The target is a fibronectin type-III domain of the human collagen alpha-1(VII) chain.

Target sequence: GPELTIQNTTAHSLLVAWRSVPGATGYRVTWRVLSGGPTQQQELGPGQGSVLLRDLEPGTDYEVTVSTLFGRSVGPATSLMARTDAS

Starting nanobody, numbered sequentially: QVQLVESGGGSVQAGGSLRLSCAASGNIYSLLFMGWFRQAPGKEREGVAALLTGSGNTYYADSVKGRFTVSLDNAKNTVYLQMNSLKPEDTALYYCAAGRIFSSNDLNRLYGKIYWGQGTQVTVSA

All structures and effects on binding here are a prediction model's presumably reasonable guesses, not measurements.

The binder's Phe102 lies against target Met81, their backbones hydrogen-bonded, and its Tyr111 rests on target Leu80. What do Phe102Tyr and Tyr111Leu do together?

The calculation strongly disfavors this mutant relative to its parent, the starting design. It finds no reliable binding arrangement, and neither mutation can be blamed alone.

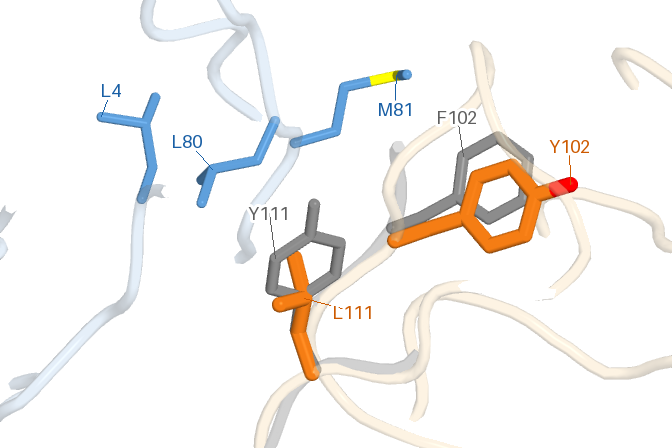
Phe102Tyr and Tyr111Leu, with old side chains gray, new ones orange, and target Leu4, Leu80 and Met81 blue. Only one of the repeated predictions is pictured each time, with dashes for its possible hydrogen bonds; only those that persist from model to model count as bonds in the text.

What if Phe102Tyr comes with Tyr29Gln, Leu32Lys and Ile101Trp? Tyr29's backbone hydrogen-bonds to target Arg83, Leu32 nestles against target Asp61, Met81, Ala82 and Arg83, and Ile101 touches target Ile6 and Leu80.

Predicted affinity is much lower, and the binder's placement is uncertain. A charge at 32 and a bulky ring at 101 may suit these close contacts poorly.

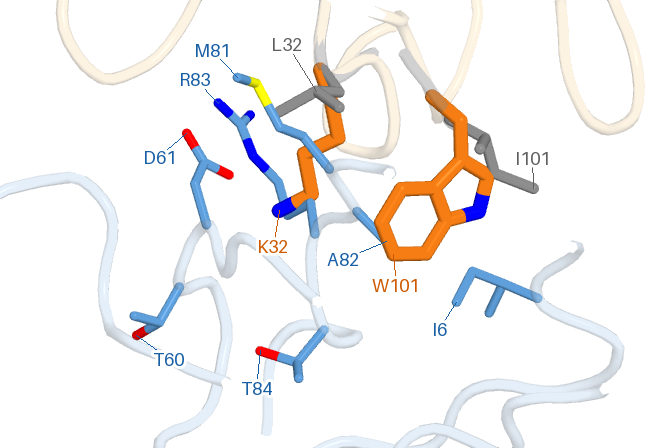
Ile101Trp and Leu32Lys, overlaid on the parent's pose, near target Ile6, Asp61 and Met81.

Leu31's backbone also bonds to target Arg83, while Gly54 grazes target Asp61 and Arg83. How does a mutant with Leu31Gln, Leu32Phe, Gly54Tyr and Ile101Gly fare?

It scores far below the parent and cannot be placed confidently. Glycine at 101 removes a nonpolar side chain and may loosen CDR3, though any of the four mutations could contribute.

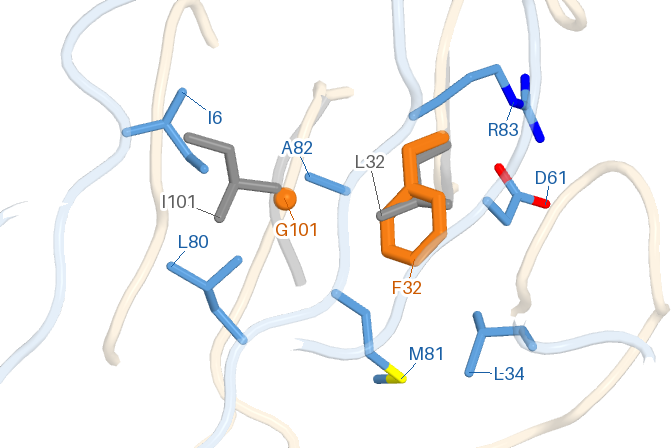
Leu32Phe and Ile101Gly beside target Ile6, Leu80 and Met81.

Arg109 forms a salt bridge with target Glu3. What follows from Arg109Gly, paired with Tyr111Leu over target Leu80?

The pair is expected to hurt greatly. Gly109 has no lasting contact, Leu111 only brushes target Leu4 and Leu80, and binder Arg100 loses its hydrogen bond to target Thr9. These losses plausibly add up.

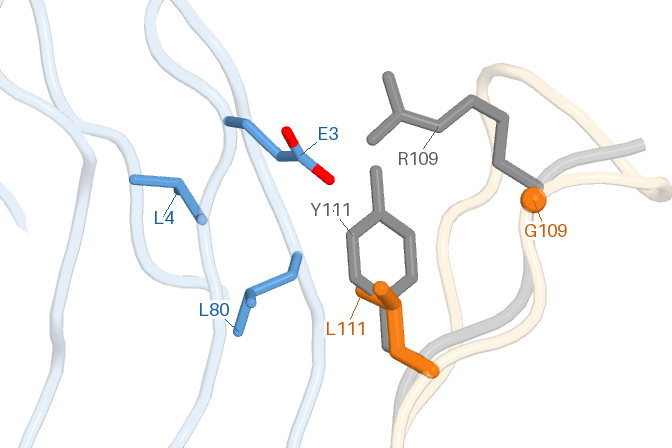
Tyr111Leu and Arg109Gly with target Glu3, Leu4 and Leu80.

Arg100 bonds to the target's Thr9 and Arg83 backbone and pairs with its Asp85; Asn105 skims target Ser79. What about Arg100Trp and Asn105Ser, plus Ile101Met and Tyr111Ile at the contacts with target Leu80?

This mutant is heavily disfavored by the calculation, with no trustworthy pose. One possible cause is that tryptophan cannot reproduce arginine's polar network.

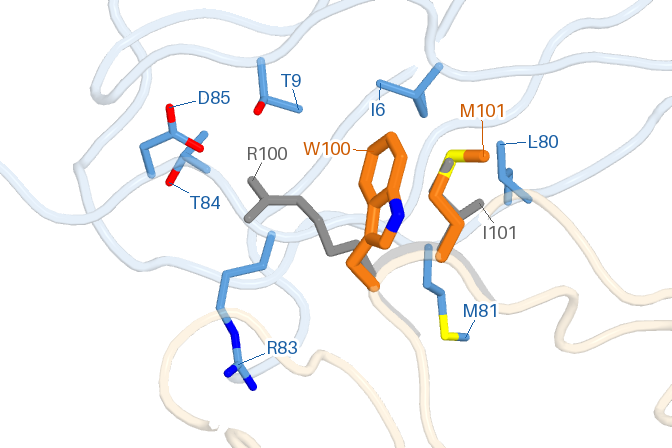
Arg100Trp and Ile101Met near target Ile6, Thr9, Arg83 and Asp85.

Ser103 hydrogen-bonds to the backbone of target Ser79. Does Ser103Arg help or hurt alongside Leu32Phe and Gly54Ser, both by target Asp61, and Arg109Tyr at the salt bridge?

Predicted affinity falls sharply, and no dependable complex emerges. Larger side chains at 32 and 103 may crowd the target's strand.

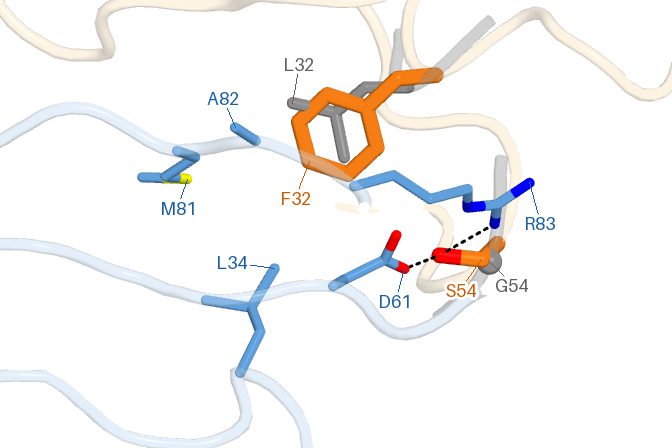
Leu32Phe and Gly54Ser near target Asp61, Met81 and Arg83.

Arg100 and Phe102 meet the target from Met81 to Asp85. What happens with Arg100Val and Phe102Ser?

The mutant scores far below the parent, its placement unresolved. Valine's side chain cannot hydrogen-bond and serine offers little nonpolar surface, so both may contribute.

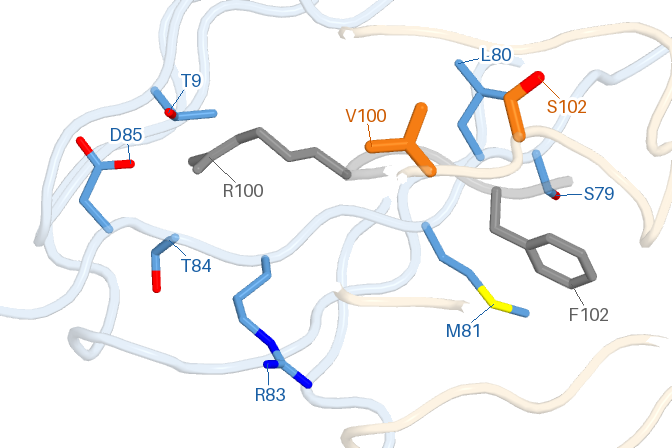
Arg100Val and Phe102Ser, overlaid on the parent's pose, with target Thr9, Met81 and Asp85.

How do Asn105Gln and Arg109Lys fare, where the old residues respectively graze target Ser79 and pair with target Glu3?

They are favored by the calculation, and this mutant becomes the parent. Gln105 hydrogen-bonds to the backbone of target Ser79, while Lys109 has no consistent partner. Glutamine's extra reach may explain the gain, and the salt bridge appears dispensable.

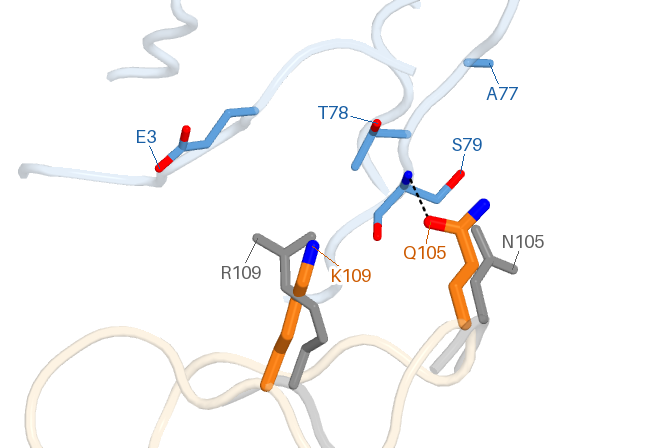
Asn105Gln and Arg109Lys with target Glu3 and Ser79.

In this parent, Arg100 makes a salt bridge with target Asp85, and Gln105 bonds to target Ser79. What do Arg100Gln and Gln105Asp bring?

Predicted affinity is higher, and both are carried forward. Gln100 hydrogen-bonds to target Thr9, Asp85 and the Arg83 backbone, adds a backbone-to-backbone bond there, and lies against target Thr9 and Arg83. This network probably outweighs Asp105 letting go of the target and binder Ile101 losing its packing on target Leu80.

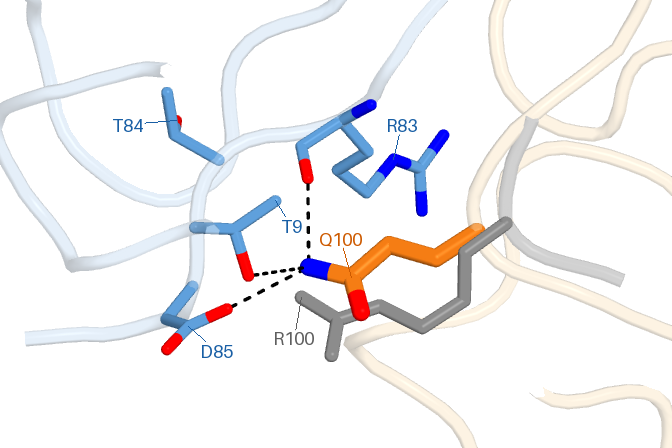
Arg100Gln among target Thr9, Arg83, Thr84 and Asp85.

Leu32 and Leu52 both touch target Met81, Gly54 sits by target Asp61, and Ile101 leans on target Ile6. How does the combination Leu32Tyr, Leu52Met, Gly54Pro and Ile101Val compare?

It scores far below the parent, without a reliable pose. Tyrosine may be too large for its site, and proline may distort CDR2.

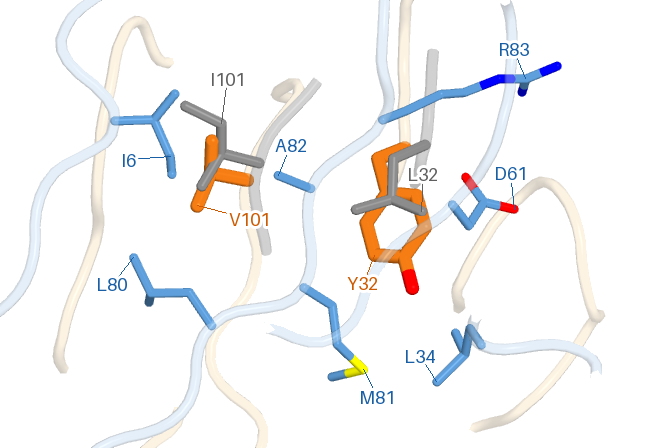
Leu32Tyr and Ile101Val near target Ile6, Asp61 and Met81.

What of Tyr29Arg, at a backbone contact with target Arg83, together with Ile101Ala, facing target Ile6?

These are expected to hurt. Arg29 keeps the backbone bond, Ala101 touches target Ile6 and Ala82, and binder Phe102 regains packing against target Met81, but Gln100 no longer rests on target Arg83. The contacts give no clear explanation; alanine may fill the space less well.

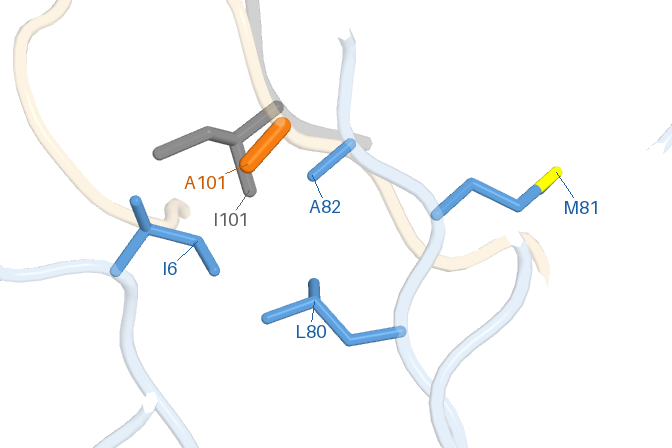
Ile101Ala with target Ile6, Leu80, Met81 and Ala82.

Thr53 hydrogen-bonds to target Arg83, and Ser103 now only brushes target Ser79 and Leu80. What is the effect of Thr53Val and Ser103Ile?

Predicted affinity is far lower, and the pose becomes uncertain. Valine lacks threonine's hydrogen-bonding hydroxyl, and isoleucine may crowd the strand; either could be responsible.

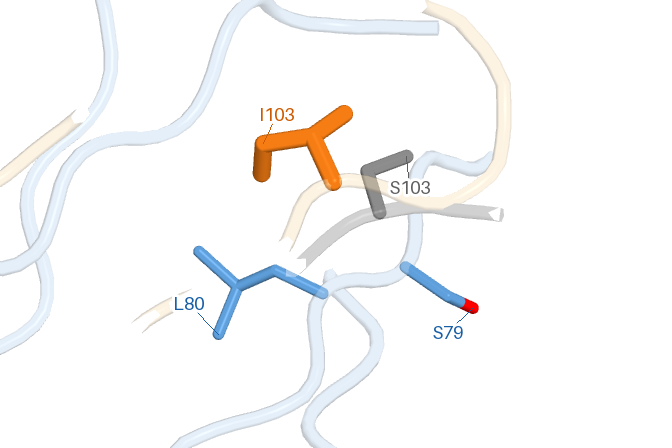
Ser103Ile beside target Ser79 and Leu80.

Leu31 and Phe102 bond through their backbones to target Arg83 and Met81, while Gly54 and Ser103 make only glancing contact. How do Leu31Ala, Gly54Phe, Phe102Leu and Ser103Gly fare?

The calculation strongly disfavors them. Both backbone bonds survive, Phe54 meets target Arg83, and Leu102 and Tyr59 press on target Met81. Binder Ile101 regains target Leu80 and Ser104 bonds to target Glu63, although Gln100 loses its packing against target Arg83. These mostly added contacts do not explain the drop.

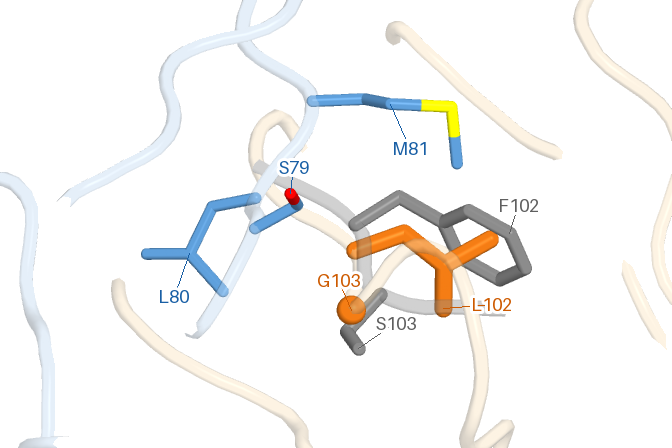
Phe102Leu and Ser103Gly along target Ser79, Leu80 and Met81.

Leu32 sits on target Asp61, Met81 and Ala82, Thr53 bonds to target Arg83, Tyr59 skims target Met81, and Tyr111 covers target Leu80. What comes of Leu32Lys, Thr53Val, Tyr59Met and Tyr111Arg?

The set is expected to hurt badly and yields no credible complex. Charges at two packing sites, or the missing hydroxyl at 53, may be to blame.

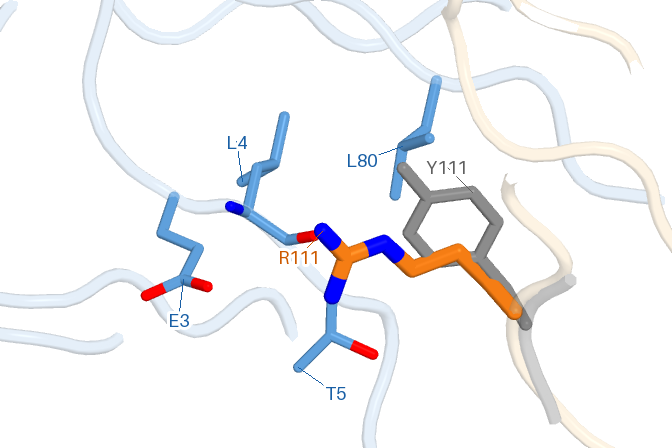
Tyr111Arg, overlaid on the parent's pose, near target Glu3, Leu4 and Leu80.

Do Tyr29Glu and Tyr59Leu matter, given Tyr29's backbone bond to target Arg83 and Tyr59's light touch on target Met81?

The mutant scores below the parent. Glu29 retains the bond, Leu59 makes no stable contact, and binder Phe102 gains packing on target Met81. These changes leave the cause unclear.

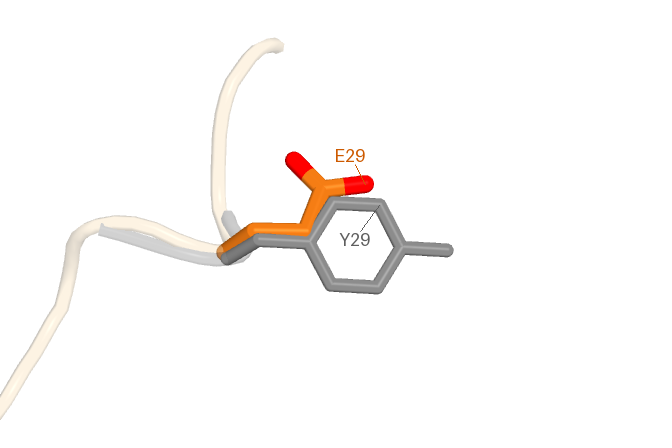
Tyr29Glu, with no target residue close enough to draw.

Tyr29's backbone holds target Arg83, Gly54 grazes target Asp61, Tyr111 rests on target Leu80, and Gly112 has no regular partner. What do Tyr29Arg, Gly54Ser, Tyr111Asn and Gly112Asn do?

Predicted affinity rises, making this mutant the parent. Ser54 hydrogen-bonds to target Asp61, Asn112 and Lys109 bond to the backbones of target Ile6 and Leu4 respectively, and Lys113 settles against target Thr9. Arg29 keeps its backbone bond. The new contacts likely outweigh Asn111's faint touch on target Leu80 and Gln100's lost packing on target Arg83, though no single mutation can be credited.

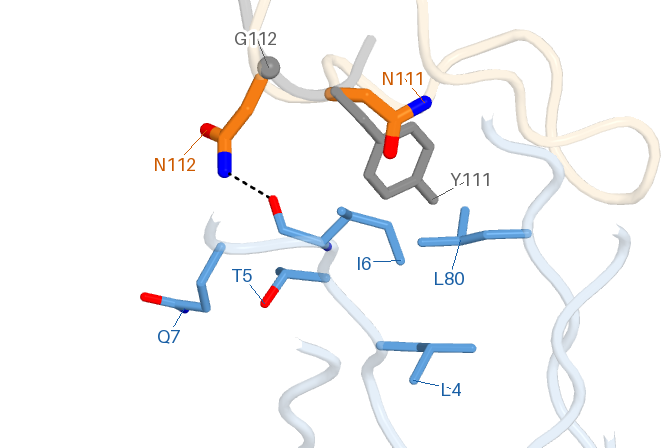
Tyr111Asn and Gly112Asn beside target Leu4, Ile6 and Leu80.

Ser30 brushes target Arg83, and Leu32 still sits on target Asp61, Met81 and Ala82. Lys109 engages target Leu4 and Leu80, and Lys113 touches and bonds to target Thr9. What happens with Ser30Leu, Leu32Tyr, Lys109Glu and Lys113Val?

The mutant scores far below the parent and adopts a different pose. Tyr32 lies against target Leu34, Glu63 and Ser79 through Met81, bonding to Glu63 and Ser79, and Leu30 grazes target Met81. Glu109 and Val113 hold nothing steadily. Losing both lysine contacts while enlarging residue 32 may displace the binder.

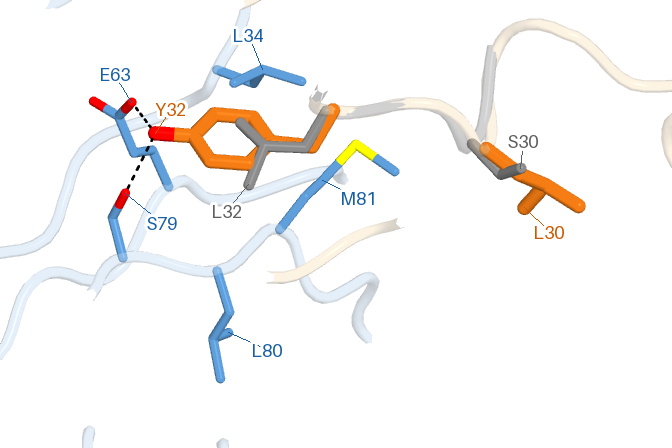
Leu32Tyr and Ser30Leu, with the parent overlaid on the mutant's pose, near target Leu34, Glu63, Ser79 and Met81.

The best design carries Tyr29Arg, Gly54Ser, Arg100Gln, Asn105Asp, Arg109Lys, Tyr111Asn and Gly112Asn. It scores far above the start, with a confidently predicted interface.

Its sequence: QVQLVESGGGSVQAGGSLRLSCAASGNIRSLLFMGWFRQAPGKEREGVAALLTSSGNTYYADSVKGRFTVSLDNAKNTVYLQMNSLKPEDTALYYCAAGQIFSSDDLNKLNNKIYWGQGTQVTVSA

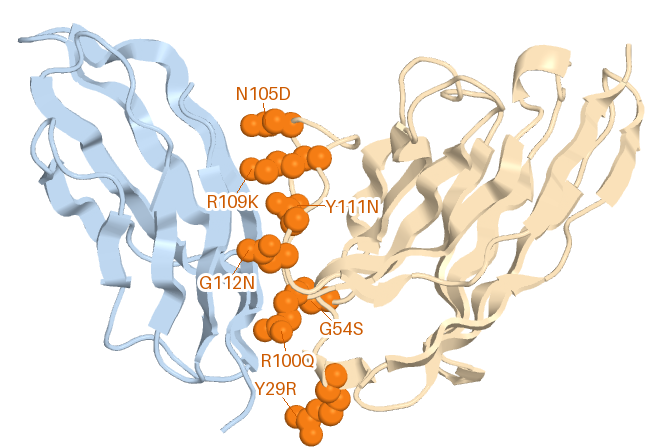
The final complex, with the target pale blue, the binder pale orange and side chains that differ from the start as orange spheres.

The predictions favor a binder that hydrogen-bonds along the target's strands. Binder residues 29, 31, 100 and 102 use their backbones to hold target Arg83 and Met81. Modest polar side chains suit the surrounding sites: Gln100 for target Arg83 and Asp85, Thr53 for target Arg83, Ser54 for target Asp61, and Asn112 for the backbone of target Ile6. The longer Lys109 and Lys113 reach target Leu4 and Thr9. Medium aliphatic side chains supply the packing, with Leu32 and Leu52 on target Met81 and Ile101 on target Ile6.

The calculation disfavors every mutant that puts a ring or charge at binder position 32, removes the hydroxyl at 53, places a ring at 54, makes 100 hydrophobic, or replaces Ile101, Phe102 or Ser103. Because these mutations always come with others, each is a caution rather than an isolated effect.